Biochemist: The target is mitochondrial glutaredoxin-2 from Hexacorallia: MAAARAALSFVEKAIKSHNVVVFSKTTCPFCIMAKQTLSEAGIQKMQVYEIETREDGADIQEALKSLTGRSTVPNVFIKGTSIGGGSETAELYQSGRLTEMLQEQGIIK

The starting nanobody, numbered sequentially like the target, is: EVQLLESGGGEVQPGGSLRLSCAASGFTFGTVFMSWYRQAPGKQREWVSTIAWDGSTEYAESVKGRFTISRDNAKNTLYLQMSSLRAEDTAVYYCAKWNLDRLGLPIGNKPRYWGQGTLVTVKP

This is the structural model for those sequences.
């Protein structure tokens, strides 16, 4: 209970504190795809949490499920809003919608 | 040379099921990212599902719970099991392969190689 509450607070603070947050695992192919896509879209700084390296990683996954309906990685947040995983991020980029979103939010020029 | 050949499309009633197949050749199947995409008449091609080399999967929200991507590495074949089909699922479905770097990780934001497509029609 205390660990679950702490993880939720951590996630909520993280996604509010950074323009781009990626919850990730270092060996996850979709996570690598998401980070590559965001970099190609012009993002210079993204806050990445490699949750398999953390003692609270499982609690973070449960917090992500509580907030977004999904516990899987990657989970990509732009200005506090989840845009999905690696494939969804790639689709948004291919359509031009990711670039528009980032420009509207002032994250890229 | 990479070749992707889809099959299994056809006409089906709402609520019905189909299984699409994609026979692949020209590469080592089990170390790649493979995807299904679809294109409805007059619309842009849209992503449906992806399976990574470690067996993990992602699905577009519109198909979650209804479609299942899988593969058989021994047969070099990718599958899309579709159930609870709806009129909005009517499209040409494409099998696609991602380009990978030397470490087996995807390059770029879209698949490099595409099949010819197979038509799925959901009719009343």
């Amino acid at each position: 209970m205390a660990a679950a509450r702490a993880a939720l607070s951590f996630v909520e603070k993280a996604i509010k504190s950074h323009n781009v947050v990626v919850f990730s695992k270092t060996t996850c192919p979709f996570c690598i795809m998401a980070k590559q896509t965001l970099s190609e879209a012009g993002i210079q700084k993204m806050q990445v949490y490699e949750i398999e390296t953390r003692e609270d990683g499982a609690d973070i996954q449960e917090a992500l499920k509580s907030l977004t309906g999904r516990s899987t990685v990657p989970n990509v947040f732009i200005k506090g809003t989840s845009i999905g995983g690696g494939s969804e991020t790639a689709e948004l980029y291919q359509s031009g919608r990711l670039t528009e979103m980032l420009q509207e939010q002032g994250i890229i020029k | 040379e990479v070749q992707l050949l889809e099959s299994g499309g056809g006409e089906v009633q709402p609520g019905g099921s189909l299984r699409l197949s994609c026979a692949a050749s020209g590469f080592t199947f089990g170390t790649v990212f493979m995807s299904w995409y679809r294109q409805a008449p007059g619309k842009q091609r849209e992503w449906v599902s992806t399976i990574a080399w470690d067996g993990s999967t992602e699905y577009a929200e519109s198909v979650k719970g209804r479609f299942t991507i899988s593969r058989d590495n021994a047969k070099n074949t990718l599958y899309l099991q579709m159930s609870s089909l709806r009129a909005e699922d009517t499209a040409v479905y494409y099998c696609a392969k991602w380009n990978l770097d030397r470490l087996g990780l995807p390059i770029g934001n879209k698949p490099r190689y595409w099949g010819q497509g197979t038509l799925v029609t959901v009719k009343p």

Structural biologist: Every structure and binding outcome here is computed rather than measured.

Biochemist: What would you expect from the replacement A52P in the binder's CDR2?

Structural biologist: The starting design has no reliable pose, so A52's contacts are unknown. Expect weaker binding, likely. The variant cannot be placed reliably either, leaving the cause open.

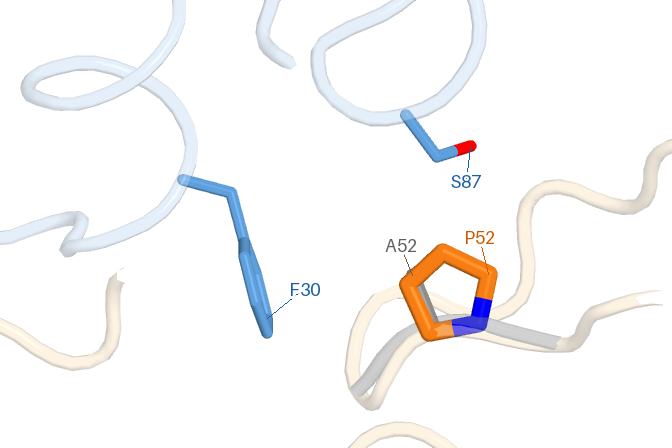
A52P near target F30 and S87, with the old binder laid onto the new pose (old side chain gray, new orange, target residues blue). These views use one predicted model apiece and draw its polar contacts as dashes; the description keeps to bonds found in a majority of the models.

Biochemist: How does K110Y, in CDR3, affect the favourability of binding?

Structural biologist: K110's partners are also unknown. Predicted favourability goes down, with no dependable pose to explain why.

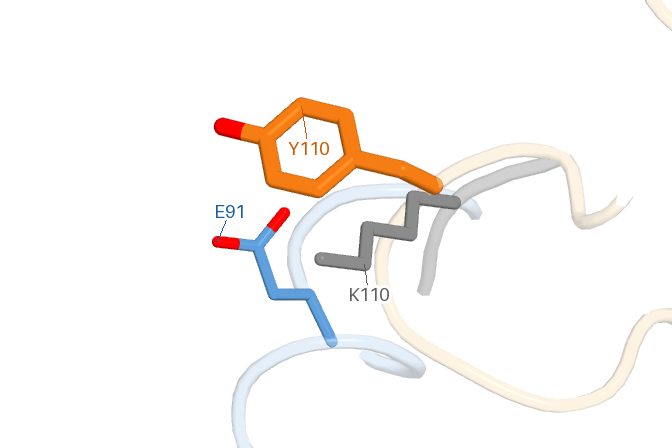
K110Y near target E91, with the old binder laid onto the new pose.

Biochemist: How does F33M + A52W, spanning CDR1 and CDR2, compare with the start?

Structural biologist: Neither original residue has assignable contacts. The pair falls short in predicted affinity. Its placement is uncertain, and neither replacement can be blamed alone.

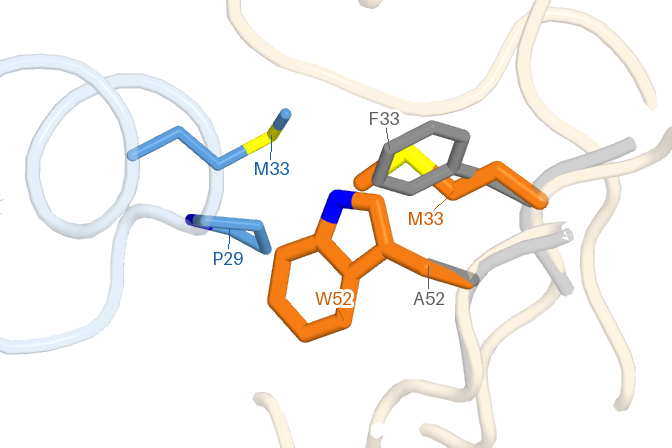
F33M + A52W near target P29 and M33, with the old binder laid onto the new pose.

Biochemist: Does T50N, in CDR2, lose affinity?

Structural biologist: What T50 touches is unresolved, but yes, predicted affinity is lost. No trustworthy pose shows why, and the start remains the working design.

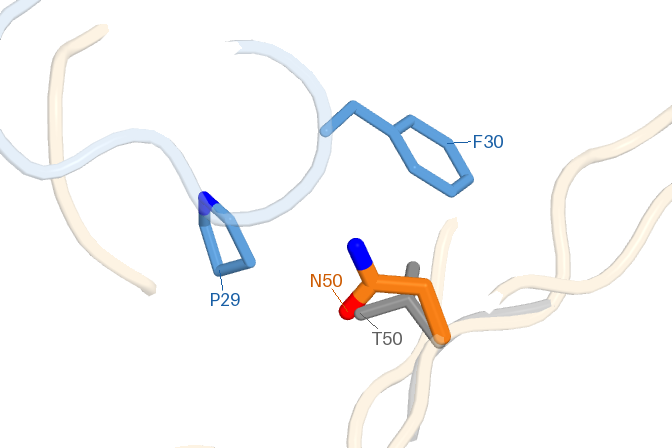
T50N near target P29 and F30, with the old binder laid onto the new pose.

Biochemist: So if I introduce L105R in CDR3, does binding go down?

Structural biologist: L105 has no known partners. No, predicted binding goes up, and this becomes the working design. A credible pose appears, with R105 against the target's helical I32. Arginine may suit this spot because its stem can pack while its charged tip stays in water.

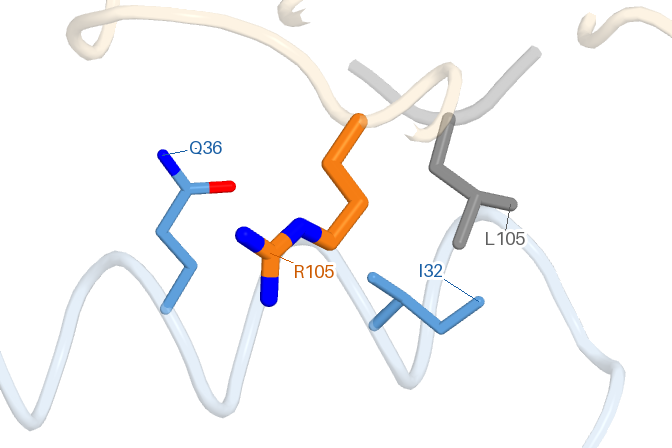
L105R with target I32 and Q36.

Biochemist: In CDR2, D54 rests against target P29. True or false: D54Y weakens binding.

Structural biologist: True, it becomes far weaker in the prediction. The binder no longer has a reliable pose, perhaps because a bulky ring fits poorly where the small acidic group sat.

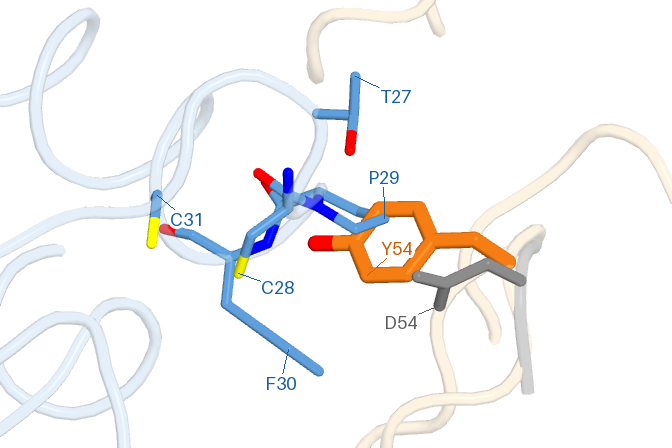
D54Y laid onto the earlier pose, with target T27, C28, P29, F30 and C31.

Biochemist: Binder F33 packs against target P29, F30 and M33. What would you expect from F33I?

Structural biologist: Expect roughly unchanged binding. Isoleucine reaches only target M33, and binder Y37 loses its hydrogen bond to target E91. The contacts don't explain why this costs so little. The working design keeps F33.

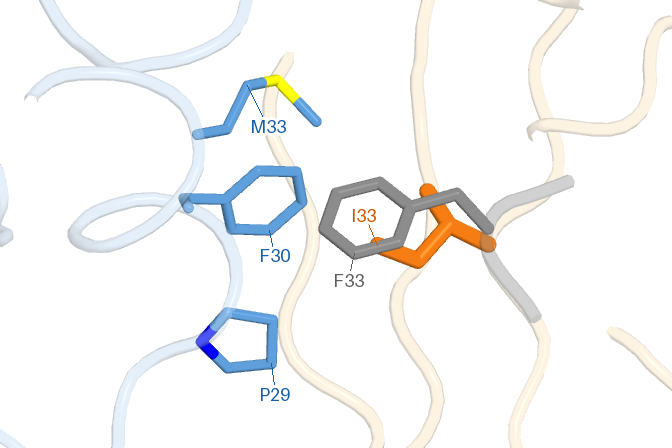
F33I with target P29, F30 and M33.

Biochemist: How does N109S + P111F, in CDR3, affect the favourability of binding?

Structural biologist: N109 hydrogen-bonds to target E40, lies against Y93 and makes a backbone hydrogen bond to Q94, which binder P111 only grazes. Predicted favourability goes up greatly, and both replacements carry forward.

S109 has no steady contact, while F111 lies against target Q94. Binder T50 gains a hydrogen bond to target S87, W98 packing with target A90, and R112 a salt bridge to target E91. Binder R105, P106 and K110 let go of target I32, M33 and Q94, respectively. The interface seems to reseat against the helix bearing S87 and E91, though neither replacement can take sole credit.

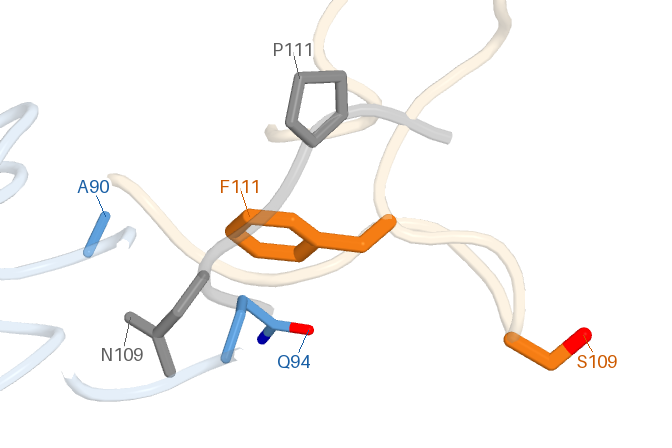
N109S + P111F near target A90 and Q94, with the old binder laid onto the new pose.

Biochemist: Binder F33 still meets target P29, F30 and M33. How does F33L compare with the working design?

Structural biologist: It falls far short in predicted affinity. Leucine holds only target M33, and probably cannot span this hydrophobic patch as the ring does. Isoleucine's tolerance of a similar loss comes in a different design.

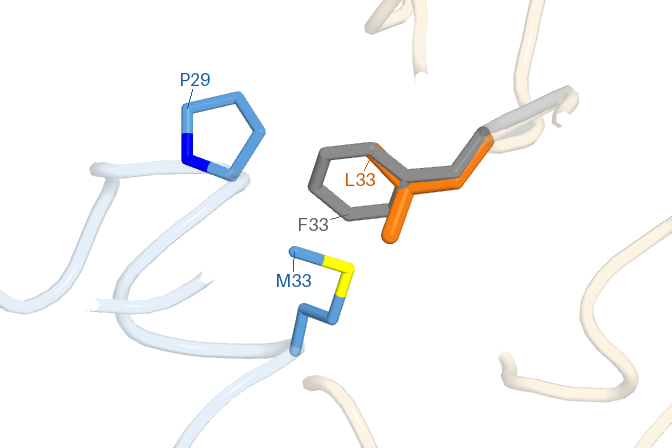
F33L near target P29 and M33, with the old binder laid onto the new pose.

Biochemist: The binder's F29, in CDR1, has no steady target contact. Does F29V lose affinity?

Structural biologist: No, it gains predicted affinity and joins the working design. Valine has no steady contact either, so the contacts don't explain the gain.

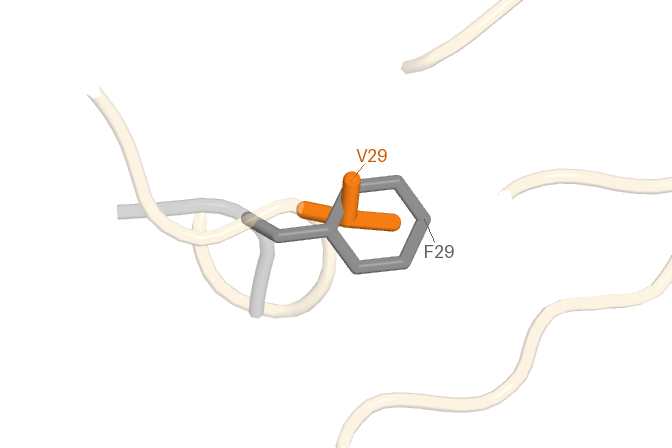
F29V, with no target residue close enough to draw.

Biochemist: So if I introduce F33T, replacing the ring that covers target P29, F30 and M33, does binding go down?

Structural biologist: Yes, predicted binding drops sharply. Threonine just brushes target M33, and binder Y37, S56 and E58 lose their packing with target E91, F30 and G86, respectively. It is probably too small and polar for this patch.

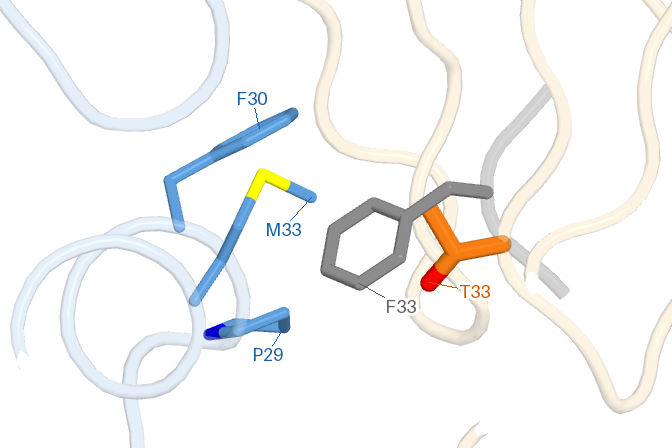
F33T with target P29, F30 and M33.

Biochemist: In CDR3, R102 grazes target I32. True or false: R102K weakens binding.

Structural biologist: False; modelled binding barely shifts. Lysine keeps the faint contact and the positive charge, which may be enough. R102 stays.

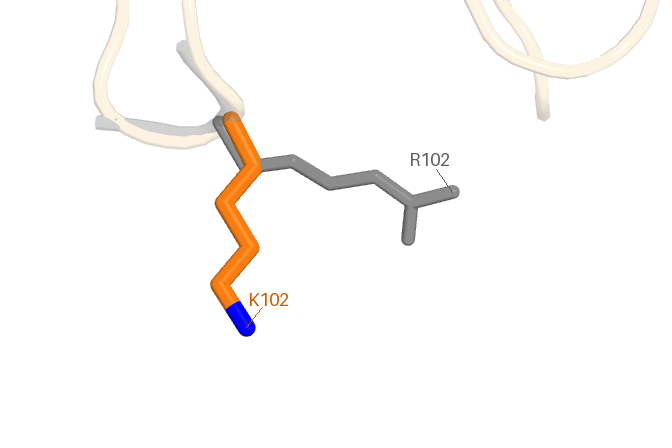
R102K, with no target residue close enough to draw.

Biochemist: Binder A52 now nestles against target P29 and F30. What would you expect from A52W alone?

Structural biologist: Expect much weaker binding. No reliable pose remains, suggesting that there is room for a methyl group but not for tryptophan's double ring.

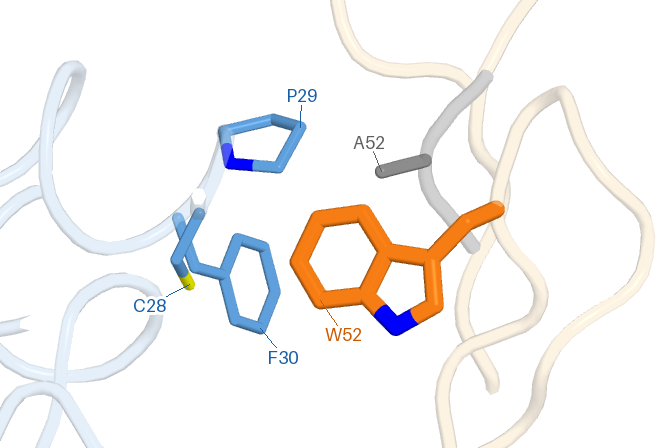
A52W with target C28, P29 and F30.

Biochemist: In CDR2, S56 touches target F30. How does S56M affect the favourability of binding?

Structural biologist: It is essentially unaffected in the prediction. Methionine reaches target C28 as well as F30, but the cost of ordering a flexible side chain may cancel that gain. S56 stays.

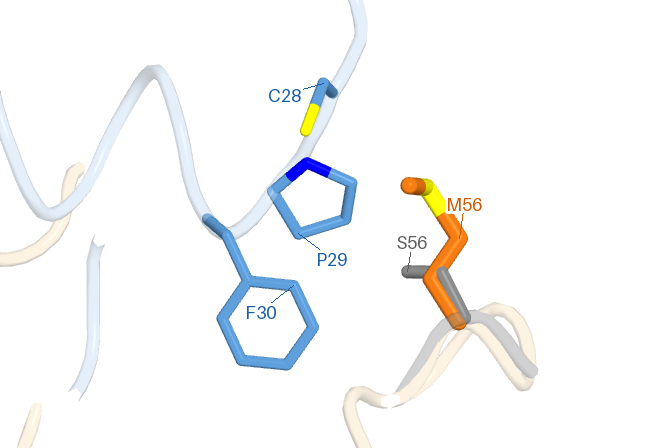
S56M with target C28, P29 and F30.

Biochemist: W53, also in CDR2, leans on target P29. How does W53D compare with the working design?

Structural biologist: It falls far short in computed affinity. Aspartate scarcely reaches P29, and binder W47 loses target E91, although R105 picks up target E40. Proline's nonpolar ring probably prefers an aromatic face to a short, charged group here.

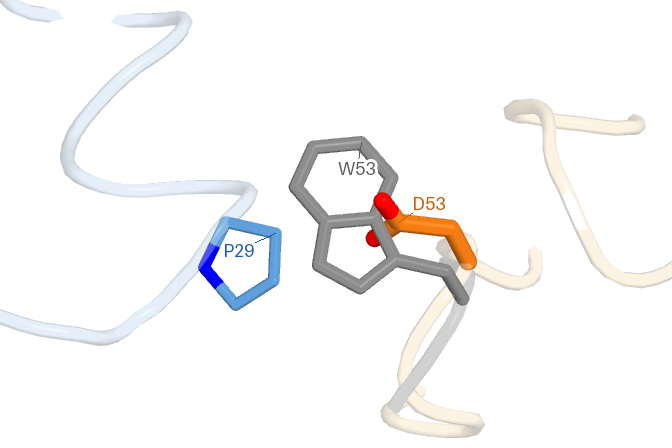
W53D with target P29.

Biochemist: Binder D54 still contacts target P29. Does D54Y lose affinity in this working design?

Structural biologist: Yes, much of the predicted affinity is lost. Tyrosine finds no steady partner and the pose shifts. Binder Y37 and W47 stop packing against target E91, while binder K64 moves away from the like-charged target R70. Bulk here seems to unseat the binder.

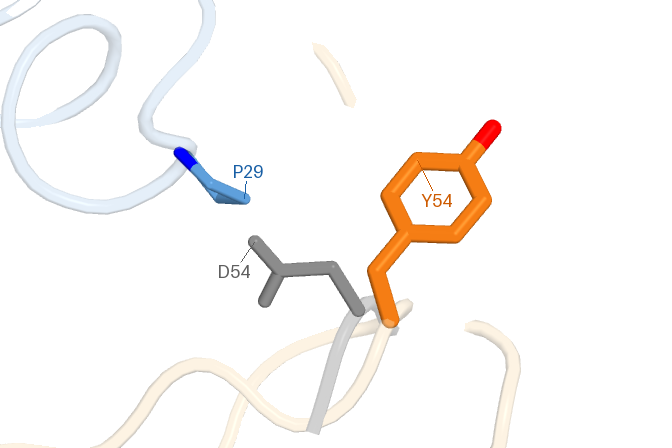
D54Y with target P29.

Biochemist: So if I introduce R102G, removing the side chain that brushes target I32, does binding go down?

Structural biologist: Yes, modelled binding drops. Glycine makes no steady contact, and binder E58 loses its packing with target G86. Since lysine is tolerated, lost charge or a floppier loop could be responsible.

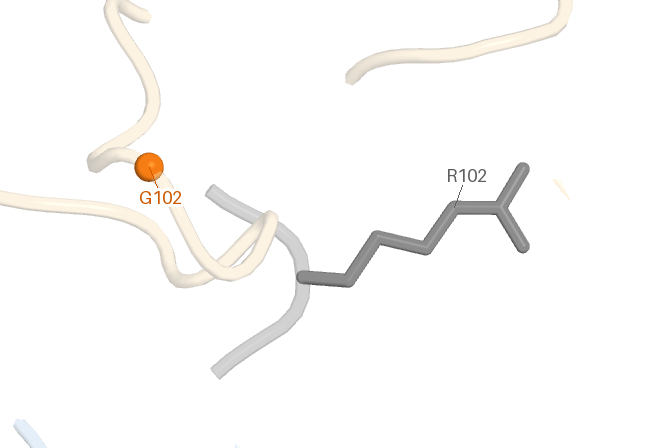
R102G, with the old binder laid onto the new pose and no target residue close enough to draw.

Biochemist: In CDR3, R112 forms a salt bridge with target E91. True or false: R112K weakens binding.

Structural biologist: False, predicted binding becomes stronger, and the replacement is kept. Lysine retains the bridge and adds a hydrogen bond to target Q94. Its compact tip may fit better between these neighbours on the helix.

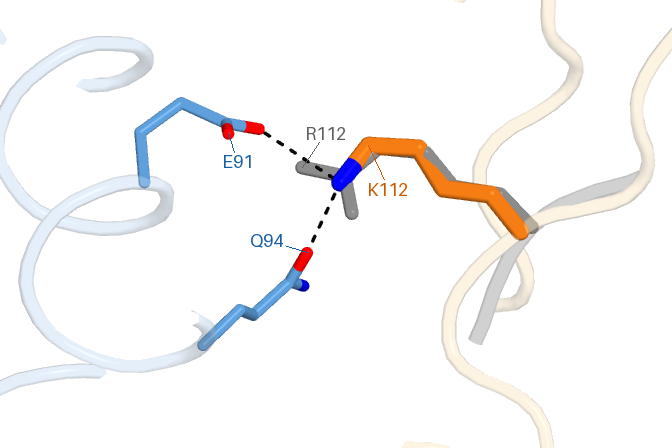
R112K with target E91 and Q94.

Biochemist: Which design ranks highest across the rounds?

Structural biologist: The one carrying F29V + L105R + N109S + P111F + R112K. It has a confidently modelled interface and is predicted to bind far better than the start: EVQLLESGGGEVQPGGSLRLSCAASGFTVGTVFMSWYRQAPGKQREWVSTIAWDGSTEYAESVKGRFTISRDNAKNTLYLQMSSLRAEDTAVYYCAKWNLDRLGRPIGSKFKYWGQGTLVTVKP

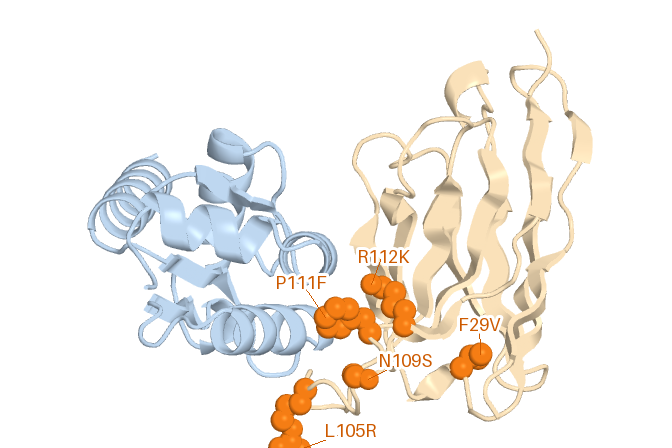
The final complex, with the target pale blue, the binder pale orange and side chains that differ from the start as orange spheres.

Biochemist: What does this target want from a binder?

Structural biologist: The predictions favour covering its hydrophobic P29, F30 and M33 with aromatic binder residues F33 and W53, a small A52 and a compact D54, while W98 spans target M33 and A90.

They also favour polar partners nearby. Binder T50 and E58 hydrogen-bond to target S87, E58 also engages the backbone of target G86 and S87, and framework E61 pairs with target R70. Target E91 takes a hydrogen bond from framework Y37 and a salt bridge from binder K112, while target Q94 meets both K112 and the ring of binder F111. At the binder's margins, the predictions prefer arginine to leucine at 105 and valine to phenylalanine at 29.

They disfavour proline or tryptophan at binder position 52, aspartate at 53, tyrosine at 54, glycine at 102, and leucine or threonine at 33, though isoleucine is tolerated there in an earlier design. Asparagine at 50 and tyrosine at 110 also rank lower, but only the starting design, with its uncertain pose, speaks to those.